Biochemist: The target is dITP/XTP pyrophosphatase from the Bacteroidota/Chlorobiota group: MFLATGNPDKRAELQELLTPLGIPLQCIADLAEQERLDVVEDAPTLLGNAIKKARFWAQHQSTDAIADDTGLFVELLDGAPGVFSARYAGPEATYQDNVTKLLKEVRTALKTKELPLSTPIKAHFATVMVLARHVDQRIQIHAVEGRCEGVLVPTPRGAKGFGYDPIFVPNTPAESHKTFAELKPDQKNEVSHRARAVQMLVSVIREQTLKTRR

The starting minibinder is: SIVREVLGDDVDITFRRDDDGEPTPEVFIEALLAMPDPEVKANDDGDAVITFLAERPSDPDNPKEVTVNLDNGEVIVDEDGEVQLRYNDKVFPV

Backbone model:
């Protein structure tokens, strides 16, 4: 099975979460450098981007392929950064650039709407994962979506995880008040959007394997 | 919840969410527009259709064109002259 992500942080989390399947995973990083192609992620949705990546790599590698797209959706900003989360501060943005821009946009929106700076900033992470399979000359697209509801904090806390993790406090467990970047990897994986998406995808893969054996 | 769409003999799409909400028909429009070389146009009856090239693993040089009719879809042109699809009060860029 081919894991179609070029992001080393996503790859590390996905490999850990997919370990219970016991299926060998080949990644883009395992390919020769000239074979590491970039799929254009120009869809307006997480689903569209995940489908584009999964179908491309399934065809290119002649195997089943898994891809994802992930975004942070902030209610105050009408769902921004959303599909643009990874490039929010530009195509060459670092994680810190993206976090800095997001916190600035939140402060500006609070001021524009005449809301207190102490206003809770509702947000959620969403991951769409896609399994692309070729069966009897047809392509099968299995998409799953996992979400994690939470709130943003105005100052980054913690050094674990990646992306927007230092400013996102998941609602579960309710009394933790820790950011994703303050949680241990196992604790994050108990509640994260990616873990929930992987759990559903594992179920899909197992159902397909059982059908094949019958 | 699971919603499945089977598009003839060429494409099978399923969508599953963590919550109890059902995927809307708009989700499948998004999936169709993520296929290779999507095109939106009106057919001879004025209905909006999406066409795309379905990838074929055993014959990669000869993808199959798939056409999907959208009973409640409209083809519109924006202020910049770009073709778009309207379905159930949502507008989809092509």
């Amino acid at each position: 099975m081919f894991l179609a992500t070029g992001n080393p942080d996503k790859r590390a989390e996905l490999q850990e979460l997919l370990t219970p399947l016991g299926i060998p995973l080949q990644c883009i990083a395992d390919l020769a450098e000239q074979e590491r192609l970039d799929v254009v992620e120009d869809a307006p949705t997480l689903l569209g981007n995940a489908i584009k990546k999964a179908r491309f790599w399934a065809q290119h590698q002649s195997t089943d392929a898994i891809a994802d797209d992930t975004g942070l959706f902030v209610e105050l900003l009408d769902g921004a950064p959303g599909v643009f989360s990874a490039r929010y501060a530009g195509p060459e943005a670092t994680y810190q650039d993206n976090v800095t821009k997001l916190l600035k946009e939140v402060r500006t929106a609070l001021k524009t709407k005449e809301l207190p700076l102490s206003t809770p900033i509702k947000a959620h992470f969403a991951t769409v994962m896609v399994l692309a399979r070729h069966v009897d000359q047809r392509i099968q697209i299995h998409a799953v979506e996992g979400r994690c509801e939470g709130v943003l904090v105005p100052t980054p806390r913690g050094a674990k995880g990646f992306g927007y993790d230092p400013i996102f406090v998941p609602n579960t467990p309710a009394e933790s008040h820790k950011t994703f970047a303050e949680l241990k990897p196992d604790q994050k994986n108990e509640v994260s959007h990616r873990a929930r998406a992987v759990q559903m995808l594992v179920s899909v893969i197992r159902e397909q394997t059982l059908k094949t054996r019958r | 919840s699971i919603v499945r769409e089977v598009l003839g003999d060429d494409v099978d799409i399923t969508f599953r969410r963590d919550d109890d909400g059902e995927p809307t028909p708009e989700v499948f429009i998004e999936a169709l527009l993520a296929m290779p070389d999507p095109e939106v146009k009106a057919n001879d009856d004025g209905d909006a259709v999406i066409t795309f090239l379905a990838e074929r693993p055993s014959d990669p040089d000869n993808p199959k064109e798939v056409t999907v009719n959208l009973d409640n879809g409209e083809v519109i042109v924006d202020e910049d002259g770009e073709v778009q699809l309207r379905y159930n009060d949502k507008v989809f860029p092509v």

All structures and binding changes here are computed predictions, not measurements.

What do I2T, D12E and R16M do in the first round?

Structural biologist: Predicted binding is stronger, so this becomes the template, the design that further mutations build on. Binder positions 12 and 16 lie on strand 2, whose backbone hydrogen-bonds to a target strand. Glu12 reaches farther than aspartate, adding a salt bridge to target Arg138 and a hydrogen bond to Gln140. Met16 still rests against target Met200 but gives up arginine's bonds to Ser203 and Glu207. Binder position 2 has no steady contact. Glu12 plausibly helps, though its effect isn't isolated.

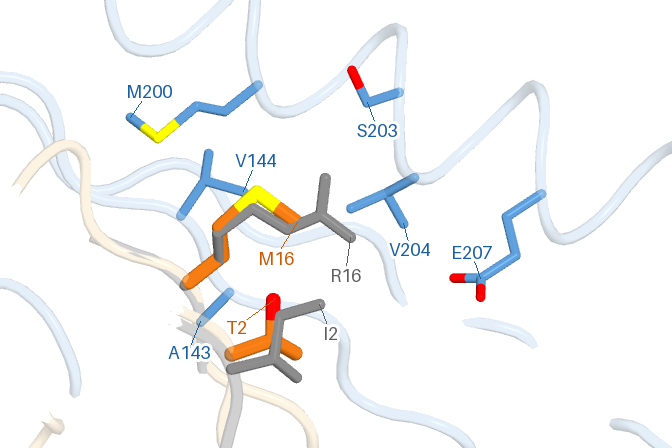
R16M and I2T, with old side chains gray, new ones orange and target residues, including Met200, Ser203 and Glu207, blue. Here and below, any dashes link polar atoms that lie close in one sampled model; the text goes by what most predictions agree on, which may be fewer bonds.

Biochemist: How about D10S, R17K, D18S and P57K?

Structural biologist: They come out far behind in the prediction. In the template, Asp10 bonds through its backbone to target Ile139, while Arg17, Asp18 and Pro57 lie against target Glu145, Met200 and His134, respectively. The variant can't be placed reliably, so which loss matters is unclear.

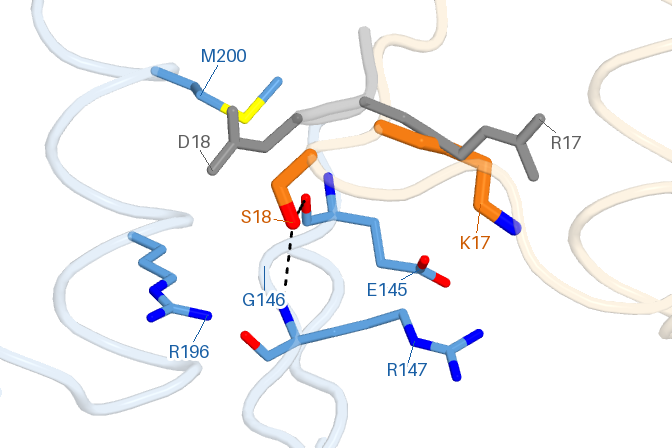
D18S and R17K beside target Glu145, Arg147, Arg196 and Met200.

Biochemist: And I13L with F15H, both on strand 2?

Structural biologist: Predicted binding is much weaker. The binder's Phe15 covers target Leu47 and Ala143, a nonpolar patch that probably suits the more polar histidine poorly. The binder shifts: His15 meets target Met200, Met16 takes over the patch, and Leu13 grazes it, whereas Ile13 grazes target Ile141. Binder contacts with target Ile139 and the Glu12 salt bridge are lost too.

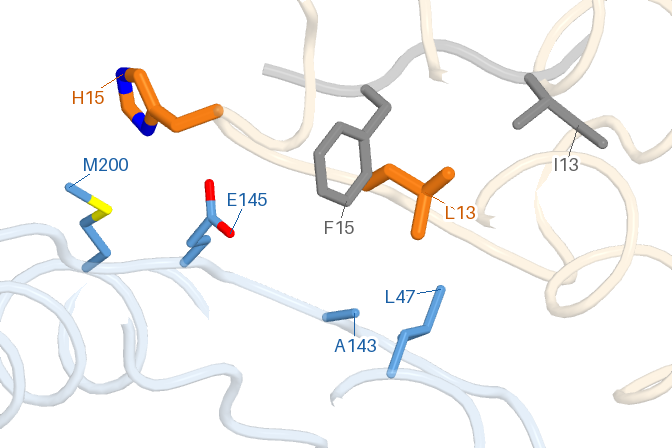
F15H and I13L near target Leu47, Ala143 and Met200, with the old binder laid onto the new pose.

Biochemist: What happens with I13M and E30S?

Structural biologist: They are predicted to diminish binding sharply. Glu30, on binder helix 1, touches and hydrogen-bonds to target Thr45, and serine may be too short for that bond. Methionine replaces a branched, strand-favoring residue near target Ile141. With no dependable pose, either explanation is tentative.

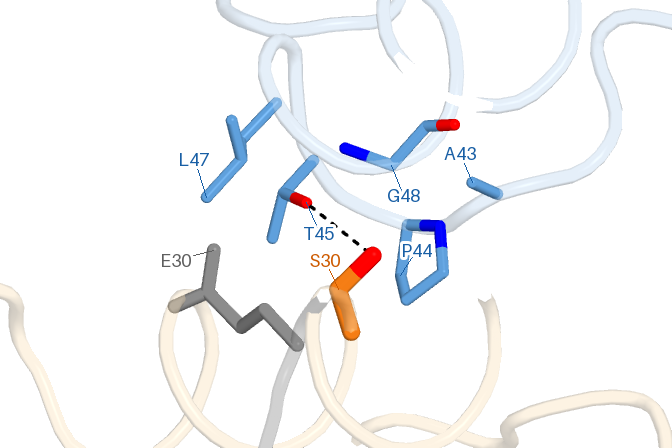
E30S next to target Pro44, Thr45 and Leu47.

Biochemist: What about V6I, I13L and R17H?

Structural biologist: Predicted binding is greatly reduced, and the binder's placement is uncertain. The template's Val6 and Ile13 only brush target Arg138 and Ile141, while Arg17 leans on target Glu145. Histidine would largely remove a positive charge beside that acid. I13L recurs in a losing set, but it isn't tested alone.

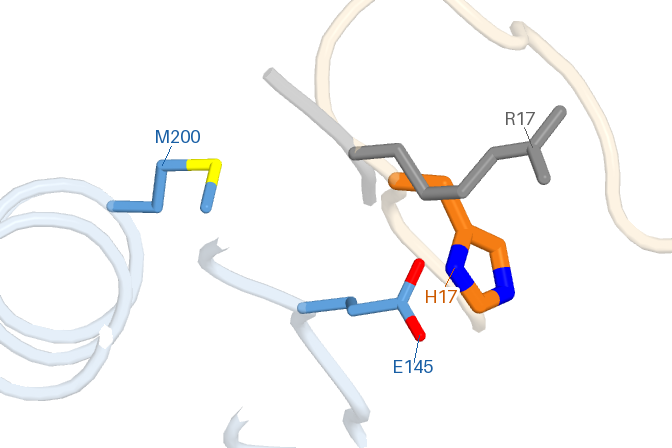
R17H with target Glu145 and Met200.

Biochemist: How do A34L and P60D fare?

Structural biologist: The pair is computed to be highly unfavorable. Ala34, on binder helix 1, nestles against target Gly48 and Ile51, its backbone bonding to Arg55. Leucine may not fit so close to the target helix, though there is no trustworthy pose to check. The binder's loop residue Pro60 only skims target Gln59.

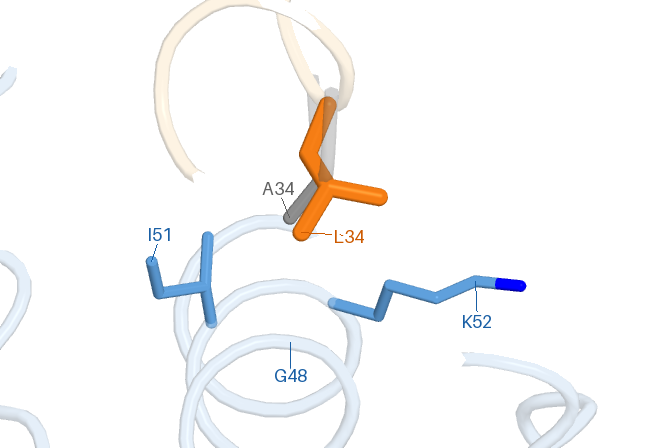
A34L facing target Gly48, Ile51 and Lys52.

Biochemist: And the round with V6L, F15E and E30R?

Structural biologist: Predicted binding is far weaker, with no clear docking arrangement. Replacing the binder's Phe15 with glutamate would put a charge against target Leu47 and Ala143, which is probably costly. The charge reversal near target Thr45 and the larger side chain near Arg138 could also contribute.

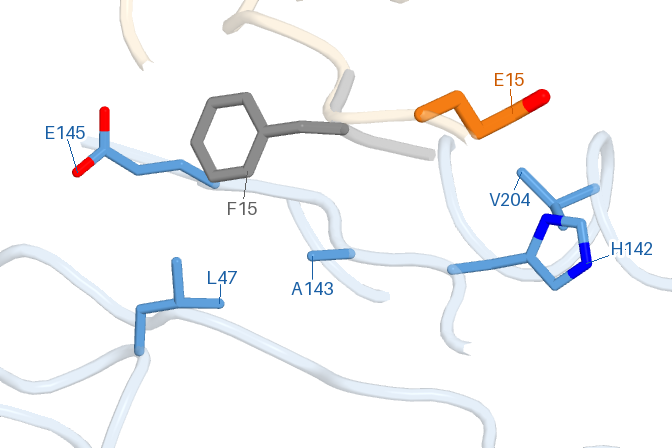
F15E among target Leu47, Ala143 and Glu145.

Biochemist: What comes of V6D, M35F, A54V and N72G?

Structural biologist: This set comes out ahead in the prediction and becomes the template. On binder strand 1, Asp6 turns valine's faint contact with target Arg138 into a salt bridge. In a binder loop, Phe35 trades methionine's contact with target Ile141 for Arg55 and Ile139, whose flat guanidinium and nonpolar surfaces can suit a ring. Binder Val54 now grazes Ile139, position 72 makes no steady contact, and Ala34 loses its backbone bond to the target. Asp6 and Phe35 look the likeliest contributors, but I can't separate them.

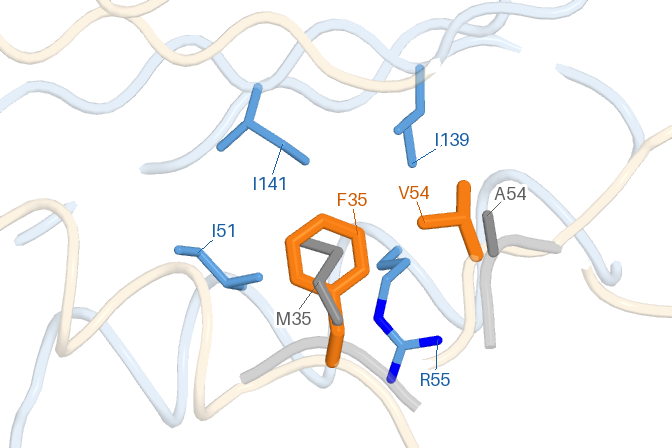
M35F and A54V near target Ile51, Arg55, Ile139 and Ile141.

Biochemist: How does that template respond to E12I, I13E, E30F and F35Q?

Structural biologist: Predicted binding is severely reduced. No reliable pose emerges, so I infer from the template: Ile12 cannot keep glutamate's polar bonds to target Arg138 and Gln140, and Gln35 removes the ring from target Arg55 and Ile139. The set also brings a charge near target Ile141 and bulk near Thr45.

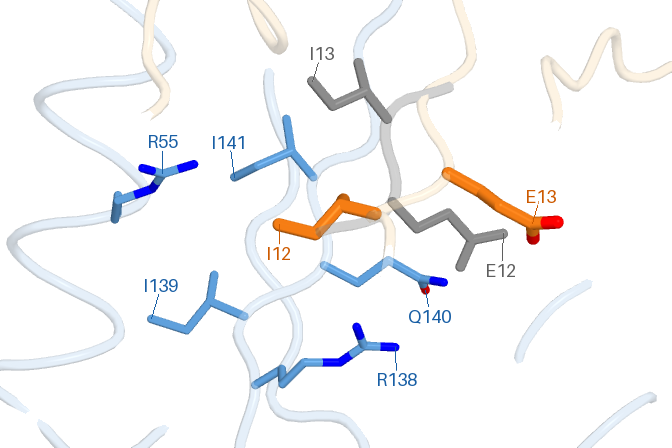
E12I and I13E alongside target Arg138, Gln140 and Ile141.

Biochemist: What do E5L and T67S do?

Structural biologist: They are predicted to boost binding, and both join the template. Neither position, on binder strands 1 and 5, touches the target steadily before or after, and binder Glu12 loses some packing against target Gln140. The contacts don't explain this gain.

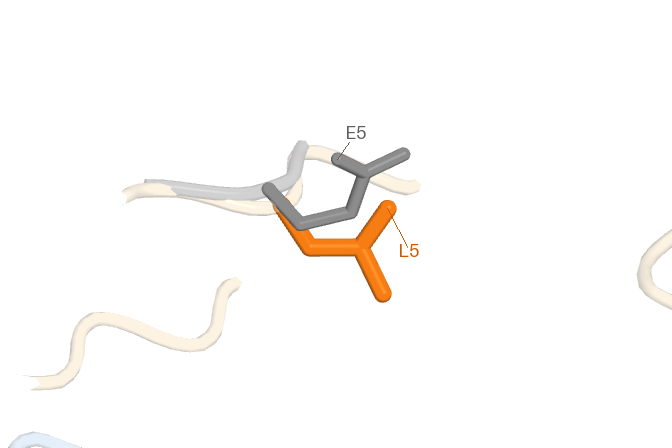
E5L, with no target residue close enough to draw.

Biochemist: What about S58D with K90R?

Structural biologist: Predicted binding is essentially unchanged, so the template stays. The binder's loop residue Ser58 hydrogen-bonds to target Gln137. Asp58 loses the backbone bond but still hydrogen-bonds to that residue and settles against it, perhaps an even trade. Binder Arg90 gains only a glancing contact with target Thr45.

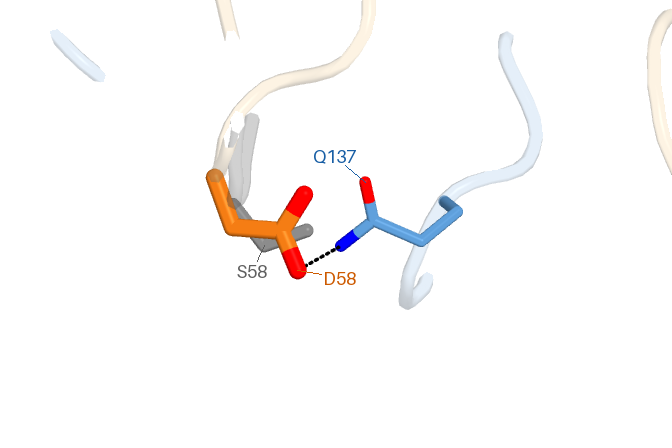
S58D beside target Gln137.

Biochemist: And S58D paired with D37G?

Structural biologist: That comes out about level in the prediction and isn't kept. Binder Asp58 makes the same exchange at target Gln137, and loop position 37 has no steady contact as either residue. Binder Glu55 loses its packing against target Arg55, with no evident net cost.

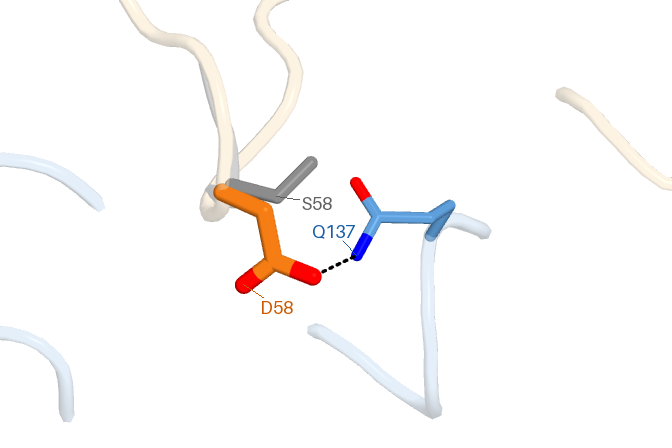
S58D with target Gln137.

Biochemist: Suppose D37G and S58D come with V91I?

Structural biologist: The combination is computed to be roughly neutral, leaving the template in place. Binder positions 37, 55 and 58 behave as in the previous round, and position 91, on strand 8, stays clear of the target. A salt bridge appears between binder Asp18 and target Arg196 without an overall gain.

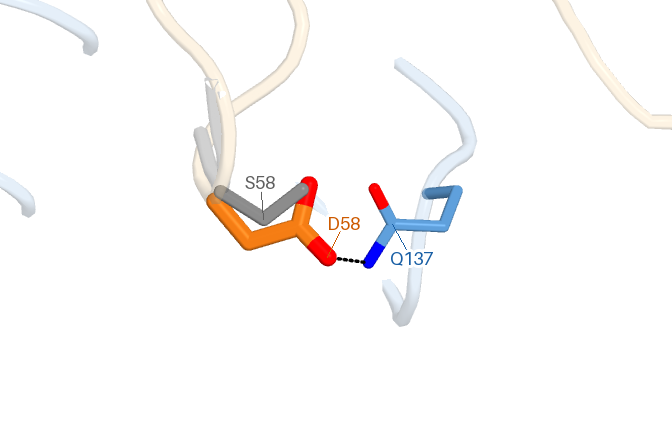
S58D near target Gln137.

Biochemist: What about just S58D and V91I?

Structural biologist: Again predicted binding is about the same, and neither is carried forward. Binder Asp58 still meets target Gln137 and Ile91 makes no steady contact, while Asp18 loses its backbone bond to target Glu145. Across these rounds, serine and aspartate seem interchangeable at binder position 58.

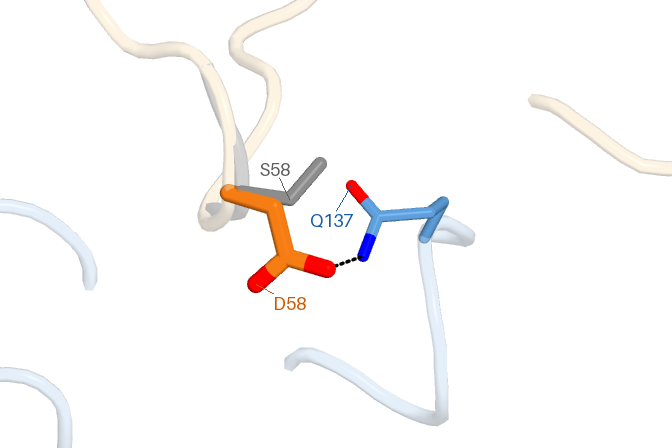
S58D and the target's Gln137.

Biochemist: How do D9S, E30S, E55R and S58T turn out?

Structural biologist: They fall far behind in the prediction. The binder's Glu55 forms a salt bridge with the target's Arg55. Arginine in its place loses that pairing, possibly through repulsion, and only brushes target Gln59 and Ile139. Binder Thr58 drops the bonds to target Gln137 and grazes Asp136, while Ser30 still touches target Thr45 and Ser9 remains marginal. Elsewhere, binder Glu12 loses its bridge to target Arg138. New contacts, including a bridge from binder Arg17 to target Glu145, apparently don't compensate.

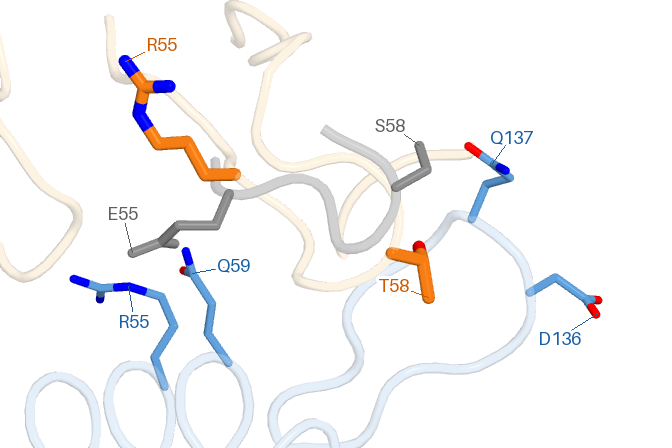
E55R and S58T near target Arg55, Gln59, Asp136 and Gln137.

Biochemist: What is the result for D9E, D10T, F15K and S58A?

Structural biologist: Predicted binding is much weaker, and the pose is unresolved. Binder Lys15 would bring a charge to target Leu47 and Ala143, consistent with the other losing sets that make this position polar. But Ala58 also removes a hydroxyl that bonds to target Gln137, and the mutations near target Arg138 and Ile139 may matter.

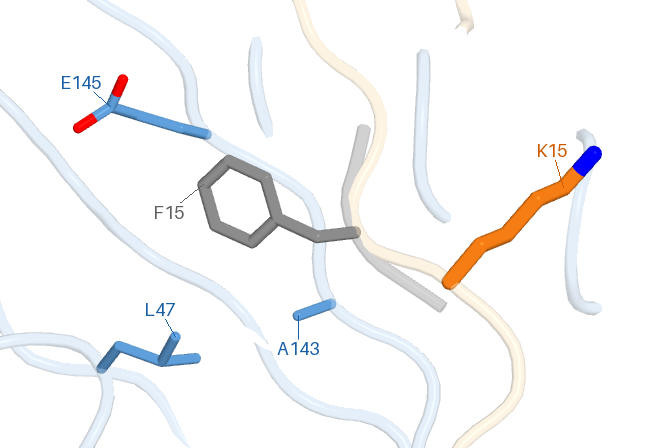
F15K by target Leu47, Ala143 and Glu145.

Biochemist: And V11Y, A34G, V54M and E55A?

Structural biologist: Together they are computed to be strongly unfavorable, with no credible placement. Both binder valines lie by target Ile139, where larger residues may crowd. Gly34 removes the methyl facing target Gly48 and Ile51 and may loosen the binder's helix, while Ala55 cannot form a salt bridge with target Arg55.

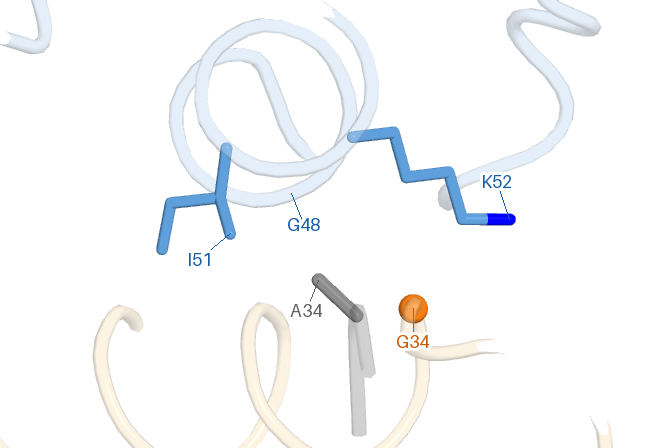
A34G opposite target Gly48, Ile51 and Lys52, with the variant laid onto the earlier design's pose.

Biochemist: What happens with D6E, D9G and A31S?

Structural biologist: They are predicted to diminish binding greatly. Binder Glu6 keeps the charge, but its extra length might spoil the bridge to target Arg138. Gly9 could slacken the loop near target Gln137, and Ser31 puts a hydroxyl where alanine lightly touches target Leu47 and Ile51. Without a reliable pose, these remain guesses.

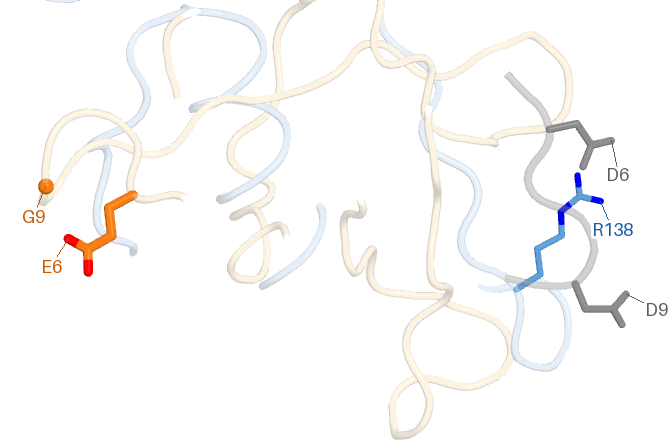
D6E and D9G near target Arg138, with the variant laid onto the earlier design's pose.

Biochemist: Which design is best overall?

Structural biologist: The template carrying I2T, E5L, V6D, D12E, R16M, M35F, A54V, T67S and N72G. Its predicted binding is far stronger than the starting design's, and its interface is modelled with confidence.

Its sequence is: STVRLDLGDDVEITFMRDDDGEPTPEVFIEALLAFPDPEVKANDDGDAVITFLVERPSDPDNPKEVSVNLDGGEVIVDEDGEVQLRYNDKVFPV

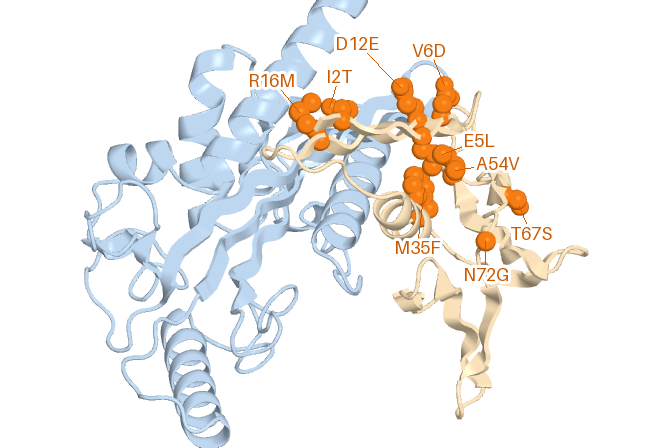
The whole final complex, with the target pale blue, the binder pale orange and side chains that differ from the start as orange spheres.

Biochemist: So what does this target want from a binder?

Structural biologist: The predictions favor a binder strand, running from about position 10 to 18, whose backbone pairs with target Ile139, Ile141, Ala143 and Glu145. Nonpolar side chains surround that pairing: Val11 and Ile13 against target Ile139 and Ile141, Phe15 over target Leu47 and Ala143, Met16 on target Met200, and Phe35 against target Arg55 and Ile139. A small Ala34 fits the target helix at Gly48.

They also favor acids facing the target's arginines, with binder Asp6 and Glu12 at Arg138 and binder Glu55 at Arg55. Binder Glu30 stays beside target Thr45, and either serine or aspartate at 58 can hydrogen-bond to target Gln137.

They argue against polar or charged residues at binder position 15, bulk or glycine at 34, loss of the acid at 55, and replacing Ile13 or Glu30. Those mutations all come in groups, so each preference is an inference.